Target, a CpXC domain-containing protein from Bacteroidia: MYSNFICPKCRNALNVDRHVVFIVEKAEGTRGLLLMSAELGDYSIRNNPQIEIEEGERLEFYCPLCQTRLNVHYHPNLVRVLMVDEQDVESQVLFSRIVGQKSTYLIRDGKVEPFGFESSAYLDALM

Starting design, a 91-residue minibinder: GKEKLKKIFEEMFKIMEEFAKLYRKVDEDADNEKFKKLKKKANKFLMKMLYYALKFFISDDPDDEEFENKFEMAKEIAEEALKKLEKEEKQ

Here is the predicted structure of the unmutated complex.
């Protein structure tokens, strides 16, 4: 089962089937598409062949449609999108922009639900 | 195979960048209802273009003509939508 993900600025859906699609940019300016799983806790990724992405790499994340930067102001390593479940309940989803970090946070009604083996990494920043 | 996929992503990124440049110039709260309607339509075709490029990539069949042809059709429609948006922005 996978959820629908939405850009927090333009509110367009970011899903292609079970994938959530982002534009990513490496530090040297090379850009590509990164596909992440729409299933929370699944950290598999795919990227287009022109961009090589390495574990530990810190990427810039952008909406593929409006190209707004998806970083949050309160932590340099967190990216924010919106998620809508089957009951049309909207939540914030935060995840690490560092490749290979398995830390995801679902925020709903002011409560934080962490996912992933490395989810303790950013909990203090989220309270 | 690989050359087709590389070309598809290069063309897609070029078009997406042109849309992004235009959208960054335009005040979302502007009173231009015609521009707002064209933008919604353009975003639909942008998403279709993205969808077919990714389905071609994901399928592991780099010679799948069906997805390539659908990508090209969506790309052409997206390019025409871009021209209409640029014309409307300047009015």
């Amino acid at each position: 089962m996978y959820s629908n993900f939405i850009c927090p600025k333009c509110r367009n859906a970011l899903n292609v089937d079970r994938h959530v699609v982002f534009i990513v940019e490496k530090a040297e300016g090379t850009r590509g598409l990164l596909l992440m799983s729409a299933e929370l806790g699944d950290y598999s990724i795919r990227n287009n062949p022109q961009i090589e992405i390495e574990e530990g790499e810190r990427l810039e994340f952008y909406c593929p449609l409006c190209q707004t930067r998806l970083n949050v102001h309160y932590h340099p390593n967190l990216v924010r999108v919106l998620m809508v479940d089957e009951q049309d309940v909207e939540s914030q989803v935060l995840f690490s922009r560092i490749v290979g970090q398995k830390s995801t946070y679902l925020i709903r009604d002011g409560k934080v639900e962490p996912f992933g083996f490395e989810s303790s990494a950013y909990l203090d920043a989220l309270m | 195979g690989k050359e087709k996929l590389k070309k598809i992503f290069e063309e897609m990124f070029k078009i997406m960048e042109e849309f992004a440049k235009l959208y960054r110039k335009v005040d979302e709260d502007a009173d231009n209802e015609k521009f707002k309607k064209l933008k919604k339509k353009a975003n639909k075709f942008l998403m279709k273009m993205l969808y077919y490029a990714l389905k071609f990539f994901i399928s592991d069949d780099p010679d799948d003509e069906e997805f390539e042809n659908k990508f090209e059709m969506a790309k052409e429609i997206a390019e025409e939508a871009l021209k209409k948006l640029e014309k409307e922005e300047k009015q």

The site combines strands and loops of the target. Its strands present the hydrophobic side chains Val21, Ile23, Leu33 and Leu35, while its loops supply Val16 and Asp17, Asn48 and Pro49, and the stretch from Pro64 to Gln67. The binder meets this surface with its first two helices. All structures and binding effects described here are computed, not measured.

Each trial mutates the binder, starting from the best design so far, and is compared with that design.

## Trial 1: positions 43 and 54

What happens when Asn43 goes to Ala and Leu54 to Phe, both in helix 2?

Prediction: Affinity is higher, and both mutations are kept. Ala43, like Asn, only grazes the target. Leu54 touched target Val21, Leu33 and Leu35, whereas Phe touches just Leu35 in this model, so the local contacts do not explain the gain. Elsewhere, binder Phe19 now meets target Leu65, and binder Tyr23 meets target Cys10 and Cys66, which may help.

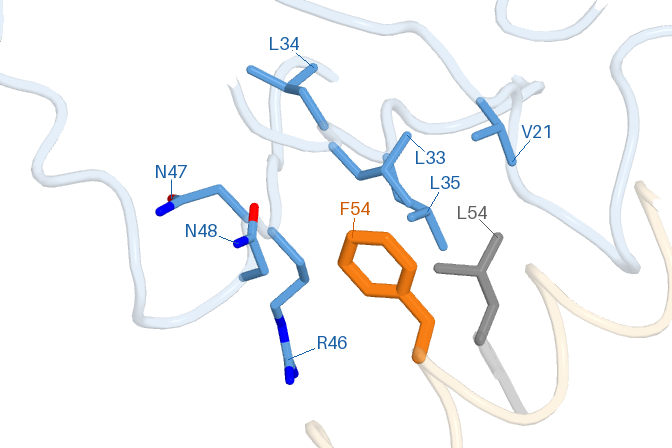
Leu54 to Phe near target Val21, Leu33 and Leu35, with the old side chain gray, the new one orange and target residues blue. These views use one predicted model apiece and draw its polar contacts as dashes; the discussion ignores those that don't recur across predictions.

## Trial 2: positions 19 and 73

How does the design fare with Phe19 to Arg in helix 1 and Met73 to Glu in helix 3?

Prediction: Affinity is far lower. Arg19 keeps Phe's contact with target Leu65 and adds a hydrogen bond to its backbone, while position 73 has no lasting target contact either way. A charge beside leucine may be costly, or Glu73 may disturb the binder's fold.

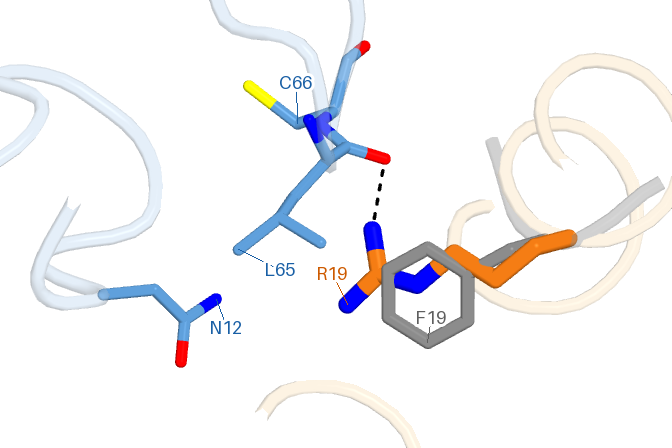
Phe19 to Arg beside target Asn12, Leu65 and Cys66.

## Trial 3: positions 13 and 54

What follows from Phe13 to Glu in helix 1, together with Phe54 to Asn?

Prediction: The effect is strongly negative. Phe13 covered target Ile23, Gly32 and Leu33, and Glu holds none of these contacts. Asn54 touches target Leu33 and Leu35 and hydrogen-bonds to the backbone of Asn48. That bond probably cannot repay the removal of two aromatic rings from a hydrophobic surface.

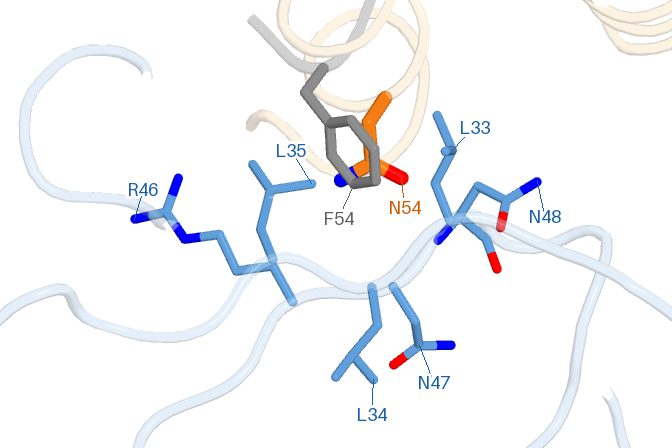
Phe54 to Asn near target Leu33, Leu35 and Asn48.

## Trial 4: positions 8 and 50

What do Ile8 to Leu in helix 1 and Leu50 to Ile in helix 2 do?

Prediction: Affinity rises, and both are carried forward. Position 8 makes no stable target contact in either form. Position 50 shifts from target Leu33 to Val21, and the salt bridge from binder Glu17 to target Arg31 disappears. Ile50 may fit the strands better, or Leu8 may favor the helix; the pair does not separate these possibilities.

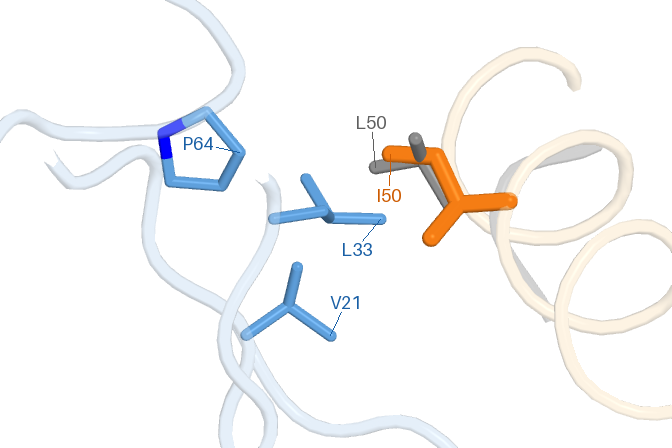
Leu50 to Ile near target Val21, Leu33 and Pro64.

## Trial 5: positions 46 and 57

What is the result of Leu46 to Ile and Phe57 to Gln, both in helix 2?

Prediction: The effect is positive, so this becomes the best design so far. Ile46 rests against target Leu65, as Leu did. Phe57 lay against target Asn47, Asn48 and Pro49; Gln keeps the Pro49 contact and hydrogen-bonds to the backbone of Asn47. An amide plausibly suits this polar edge, though Ile46 may share the credit.

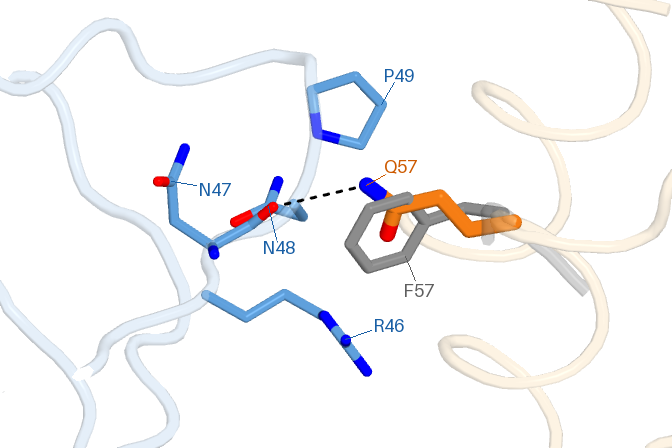
Phe57 to Gln beside target Asn47, Asn48 and Pro49.

## Trial 6: positions 20 and 43

How do Ala20 to Thr in helix 1 and Ala43 to Met affect binding?

Prediction: Affinity is lower. Thr20 gives up Ala's contact with target Cys66 but hydrogen-bonds to Gln67 and the backbone of Leu65. Met43 touches target Asn12 as well as Leu65. However, binder Glu17 and Tyr23 lose their hydrogen bonds to target Gln67 and Cys10, and binder Ile46 leaves target Leu65. The larger side chains may crowd this loop.

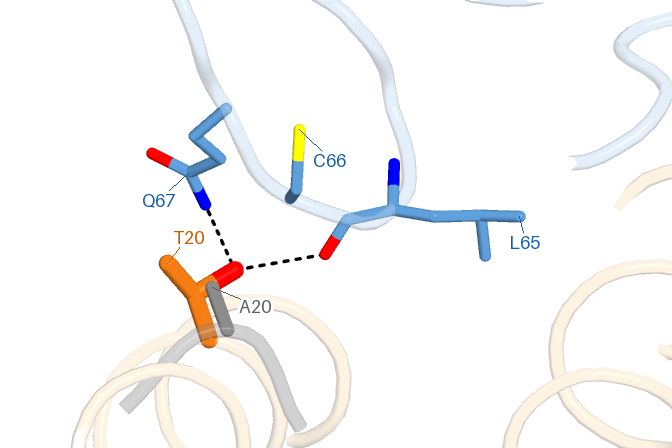
Ala20 to Thr against target Leu65, Cys66 and Gln67.

## Trial 7: positions 13 and 51

What comes of Phe13 to Trp, along with Tyr51 to Trp in helix 2?

Prediction: Affinity is about the same, and neither mutation is kept. Trp13 retains target Gly32 and Leu33 and adds Ile23 and Arg31. Trp51 retains target Val16 and Asp17 and adds His19 and Leu35. The larger rings seem to fit, but their wider reach brings no net benefit.

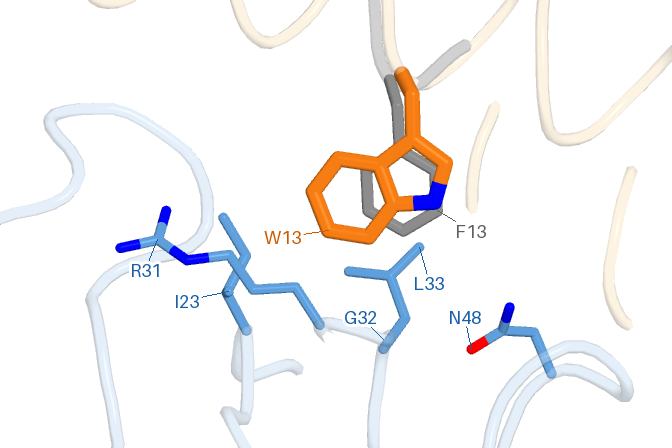
Phe13 to Trp over target Ile23, Arg31, Gly32 and Leu33.

## Trial 8: positions 6 and 31

What happens with Lys6 to Phe in helix 1 and Asp31 to Met in a binder loop?

Prediction: The effect is neutral, and the pair is dropped. Lys6 only brushed target Gln50, whereas Phe lies against Pro49 and Gln50, with a backbone hydrogen bond to the latter. Position 31 stays out of the interface. Extra contact at this rim appears to be worth little.

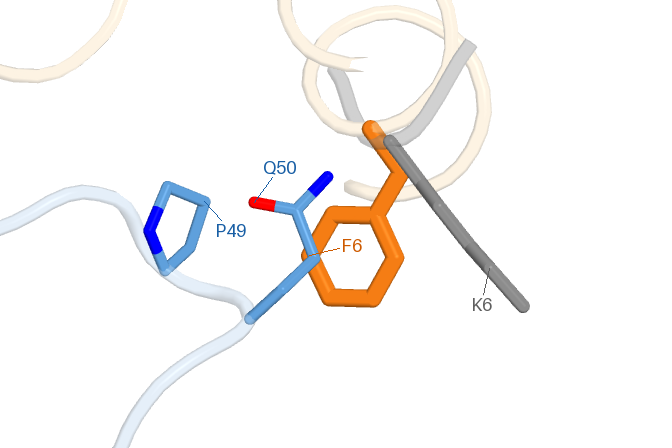
Lys6 to Phe beside target Pro49 and Gln50.

## Trial 9: positions 9 and 47

How does binding respond to Phe9 to His in helix 1 and Met47 to Leu in helix 2?

Prediction: The effect is negative. Phe9 lay against target Asn48 and Pro49; His hydrogen-bonds to Asn48 and touches Gln50 but leaves Pro49. Leu47 keeps target Leu14, Val16 and Leu65 but misses Val21, which the longer Met reached. Either loss of nonpolar contact could be responsible.

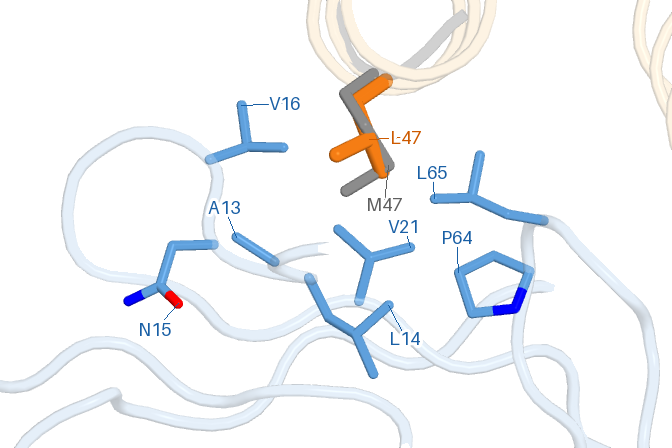
Met47 to Leu among target Leu14, Val16, Val21 and Leu65.

## Trial 10: positions 43 and 57

What if Ala43 goes to Met and Gln57 to Arg?

Prediction: Affinity falls. Arg57 reproduces Gln's contact with target Pro49 and its bond to the Asn47 backbone. Met43 again reaches target Asn12, and binder Glu17 and Tyr23 again lose their hydrogen bonds. The resemblance to trial 6 points toward Met43, although Arg's charge may also contribute.

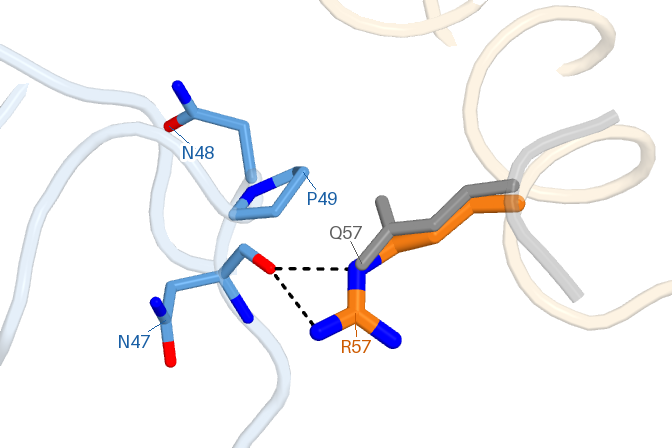
Gln57 to Arg beside target Asn47, Asn48 and Pro49.

## Trial 11: positions 23 and 24

What do Tyr23 to Phe and Arg24 to Ile, both in helix 1, change?

Prediction: Affinity is essentially unchanged, so neither is adopted. Phe23 still touches target Cys10 and Cys66 but lacks the hydroxyl that bonded to the Cys10 backbone. Ile24 loses Arg's faint contact with target Cys66 and Gln67, and binder Glu17 loses its bond to target Gln67. Both hydrogen bonds therefore look dispensable, and their loss alone is unlikely to explain trials 6 and 10.

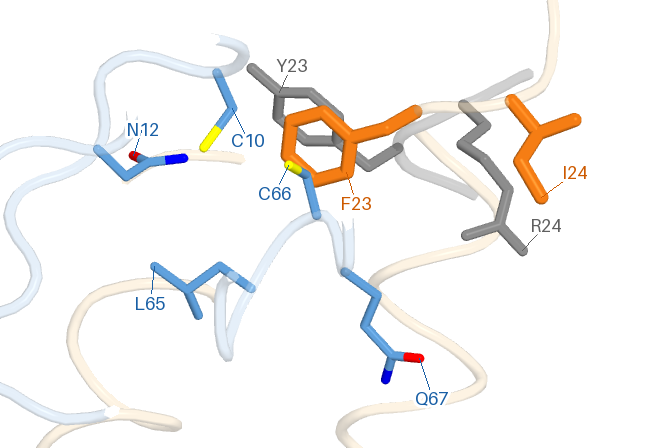
Tyr23 to Phe and Arg24 to Ile near target Cys10, Cys66 and Gln67.

## Trial 12: positions 17 and 51

Where do Glu17 to His in helix 1 and Tyr51 to Ile lead?

Prediction: The effect is neutral, and the best design so far stands. His17 only skims target Gln67, to which Glu was hydrogen-bonded. Ile51 stays on target Val16 and exchanges Asp17 for His19. Position 51 apparently does not need a ring to cover Val16.

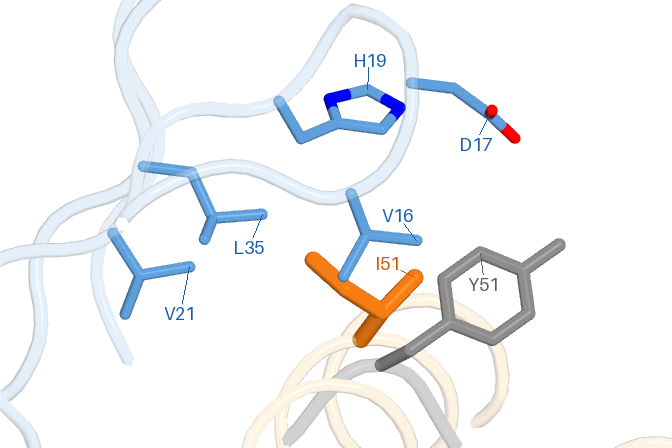
Tyr51 to Ile near target Val16, Asp17 and His19.

## Trial 13: positions 5 and 13

What is the effect of Leu5 to Val in helix 1 with Phe13 to Gln?

Prediction: Affinity is lower. Val5 preserves Leu's contact with target Pro49, but Gln13 loses Phe's hold on target Gly32 and Leu33. Glycine, having no side chain, leaves a flat spot that a ring can cover. With Glu and Gln both losing contact here, position 13 is the likelier cause.

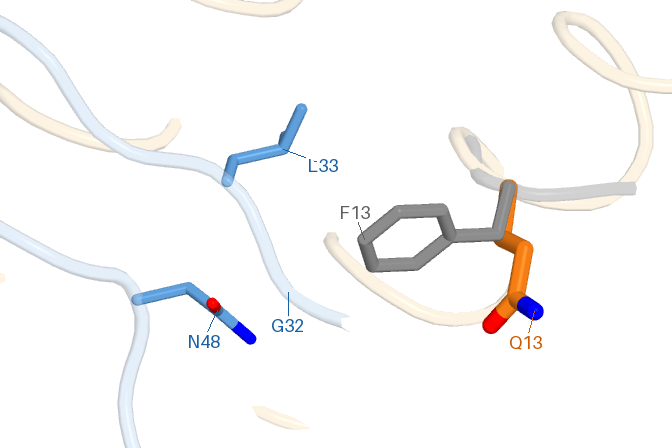
Phe13 to Gln near target Gly32, Leu33 and Asn48.

## Trial 14: positions 9 and 54

How does the design respond to Phe9 to Asn and Phe54 to Thr?

Prediction: The effect is negative. Asn9, like His, bonds to target Asn48 and touches Gln50 instead of Pro49. In the best design so far, Phe54 spans target Leu33, Leu35, Arg46, Asn47 and Asn48; Thr reaches only Leu35. Binder Leu5 also leaves target Pro49, and binder Gln57 loses its hydrogen bond. Smaller polar residues probably leave this region underfilled.

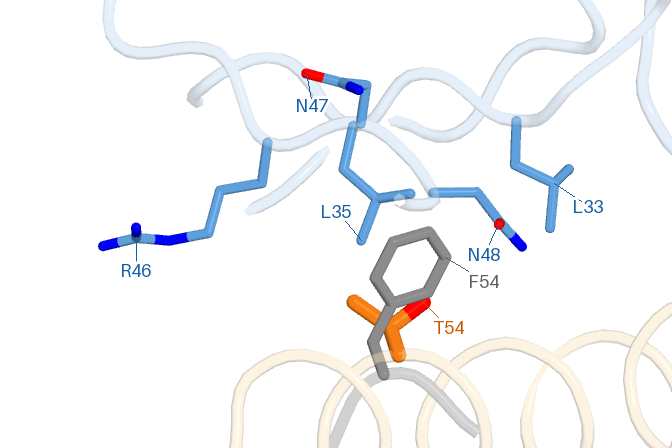
Phe54 to Thr near target Leu33, Leu35, Arg46, Asn47 and Asn48.

## Trial 15: positions 19 and 51

What results from Phe19 to Val and Tyr51 to His?

Prediction: Affinity stays about level, and neither is kept. Val19 has only marginal contact with target Leu65, while His51 touches target Val16 and Asp17 as Tyr did. Since the ring at 19 seems expendable, trial 2 more likely suffered from Arg itself or from Glu73.

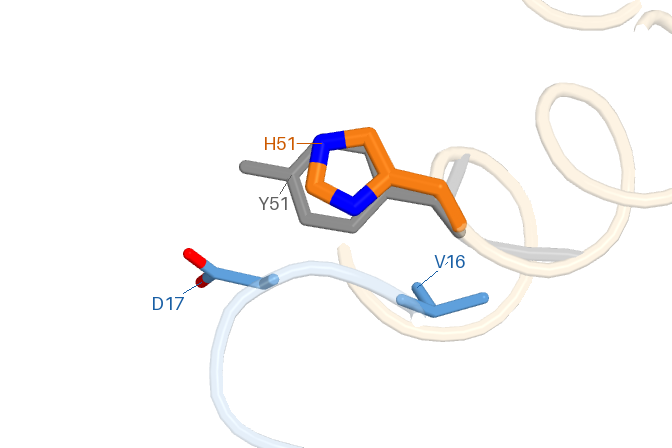
Tyr51 to His beside target Val16 and Asp17.

## Trial 16: positions 17 and 20

What happens when Glu17 goes to Met and Ala20 to Val?

Prediction: Affinity is much lower. Met17 loses the hydrogen bond to target Gln67, and Val20 keeps Gln67 but leaves Cys66. Binder Tyr23 loses its bond to target Cys10, and binder Gln57 leaves target Pro49. Because His17 gave up the same bond as Met without apparent cost, suspicion falls on Val20, which, like Thr, branches near the backbone and may crowd the loop.

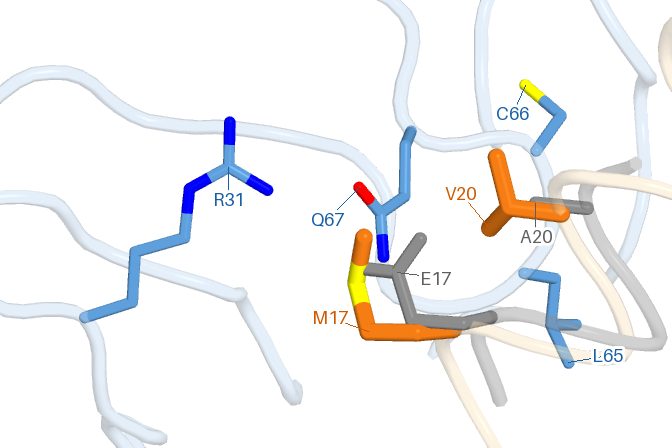
Ala20 to Val and Glu17 to Met near target Arg31, Cys66 and Gln67.

## Trial 17: positions 16 and 54

What follows from Met16 to Ile in helix 1 and Phe54 to Leu?

Prediction: The effect is strongly negative. Met16 nestled against target Ile23 and Pro64, which the shorter Ile scarcely reaches. Leu54 touches target His19 and Leu35 but gives up Leu33 and Arg46 through Asn48. Both replacements are hydrophobic, suggesting that reach and shape matter too, though their shares of the loss are unknown.

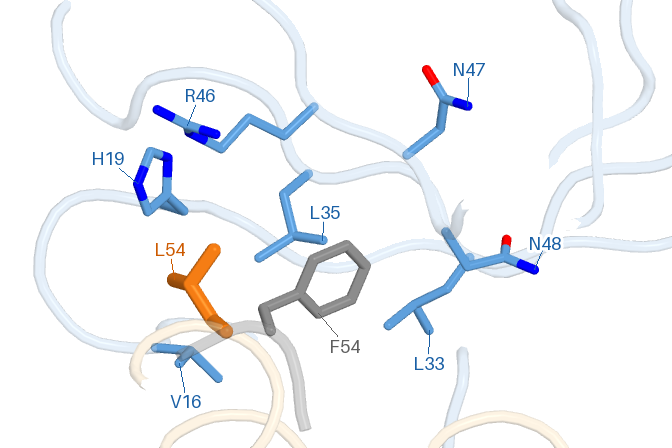
Phe54 to Leu near target His19, Leu33, Leu35 and Arg46 through Asn48.

## What this target wants

The best design overall comes from trial 5: GKEKLKKLFEEMFKIMEEFAKLYRKVDEDADNEKFKKLKKKAAKFIMKMIYYAFKFQISDDPDDEEFENKFEMAKEIAEEALKKLEKEEKQ

It carries Ile8 to Leu, Asn43 to Ala, Leu46 to Ile, Leu50 to Ile, Leu54 to Phe and Phe57 to Gln. Its predicted affinity is far higher than the starting design's, and its interface is modelled with confidence.

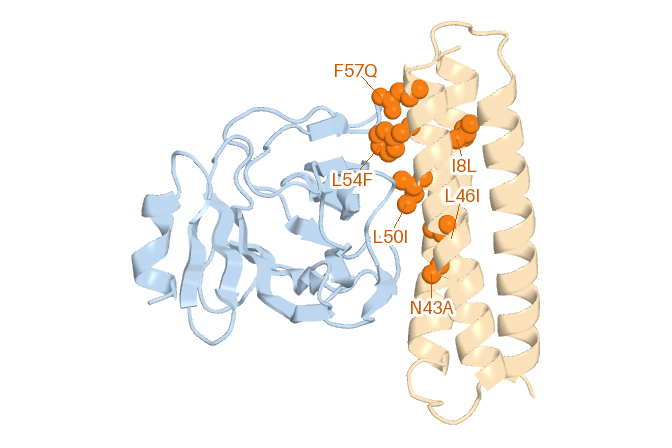
The final complex, with the target pale blue, the binder pale orange and side chains that differ from the start shown as orange spheres.

Mutations always came in pairs, so these preferences are inferences. The predictions favor aromatic binder residues at 13, over target Gly32 and Leu33; at 54, across target Leu33, Leu35 and Arg46 through Asn48; and at 9, against target Pro49. They favor long, flexible Met at 16 and 47, reaching target Ile23 and Val21 respectively, with Ile at 46 and 50 extending the hydrophobic contact. Small Ala suits binder positions 20 and 43 beside the target's Leu65 to Gln67 loop, and Gln suits 57, where it can bond to the backbone of target Asn47. Binder positions 6, 17, 23, 24 and 51 appear more tolerant.

The predictions argue against polar replacements at binder positions 9, 13 and 54, shorter side chains at 16 and 47, added bulk at 20 and 43, and possibly a charge at 19, even when such a change brings a new hydrogen bond.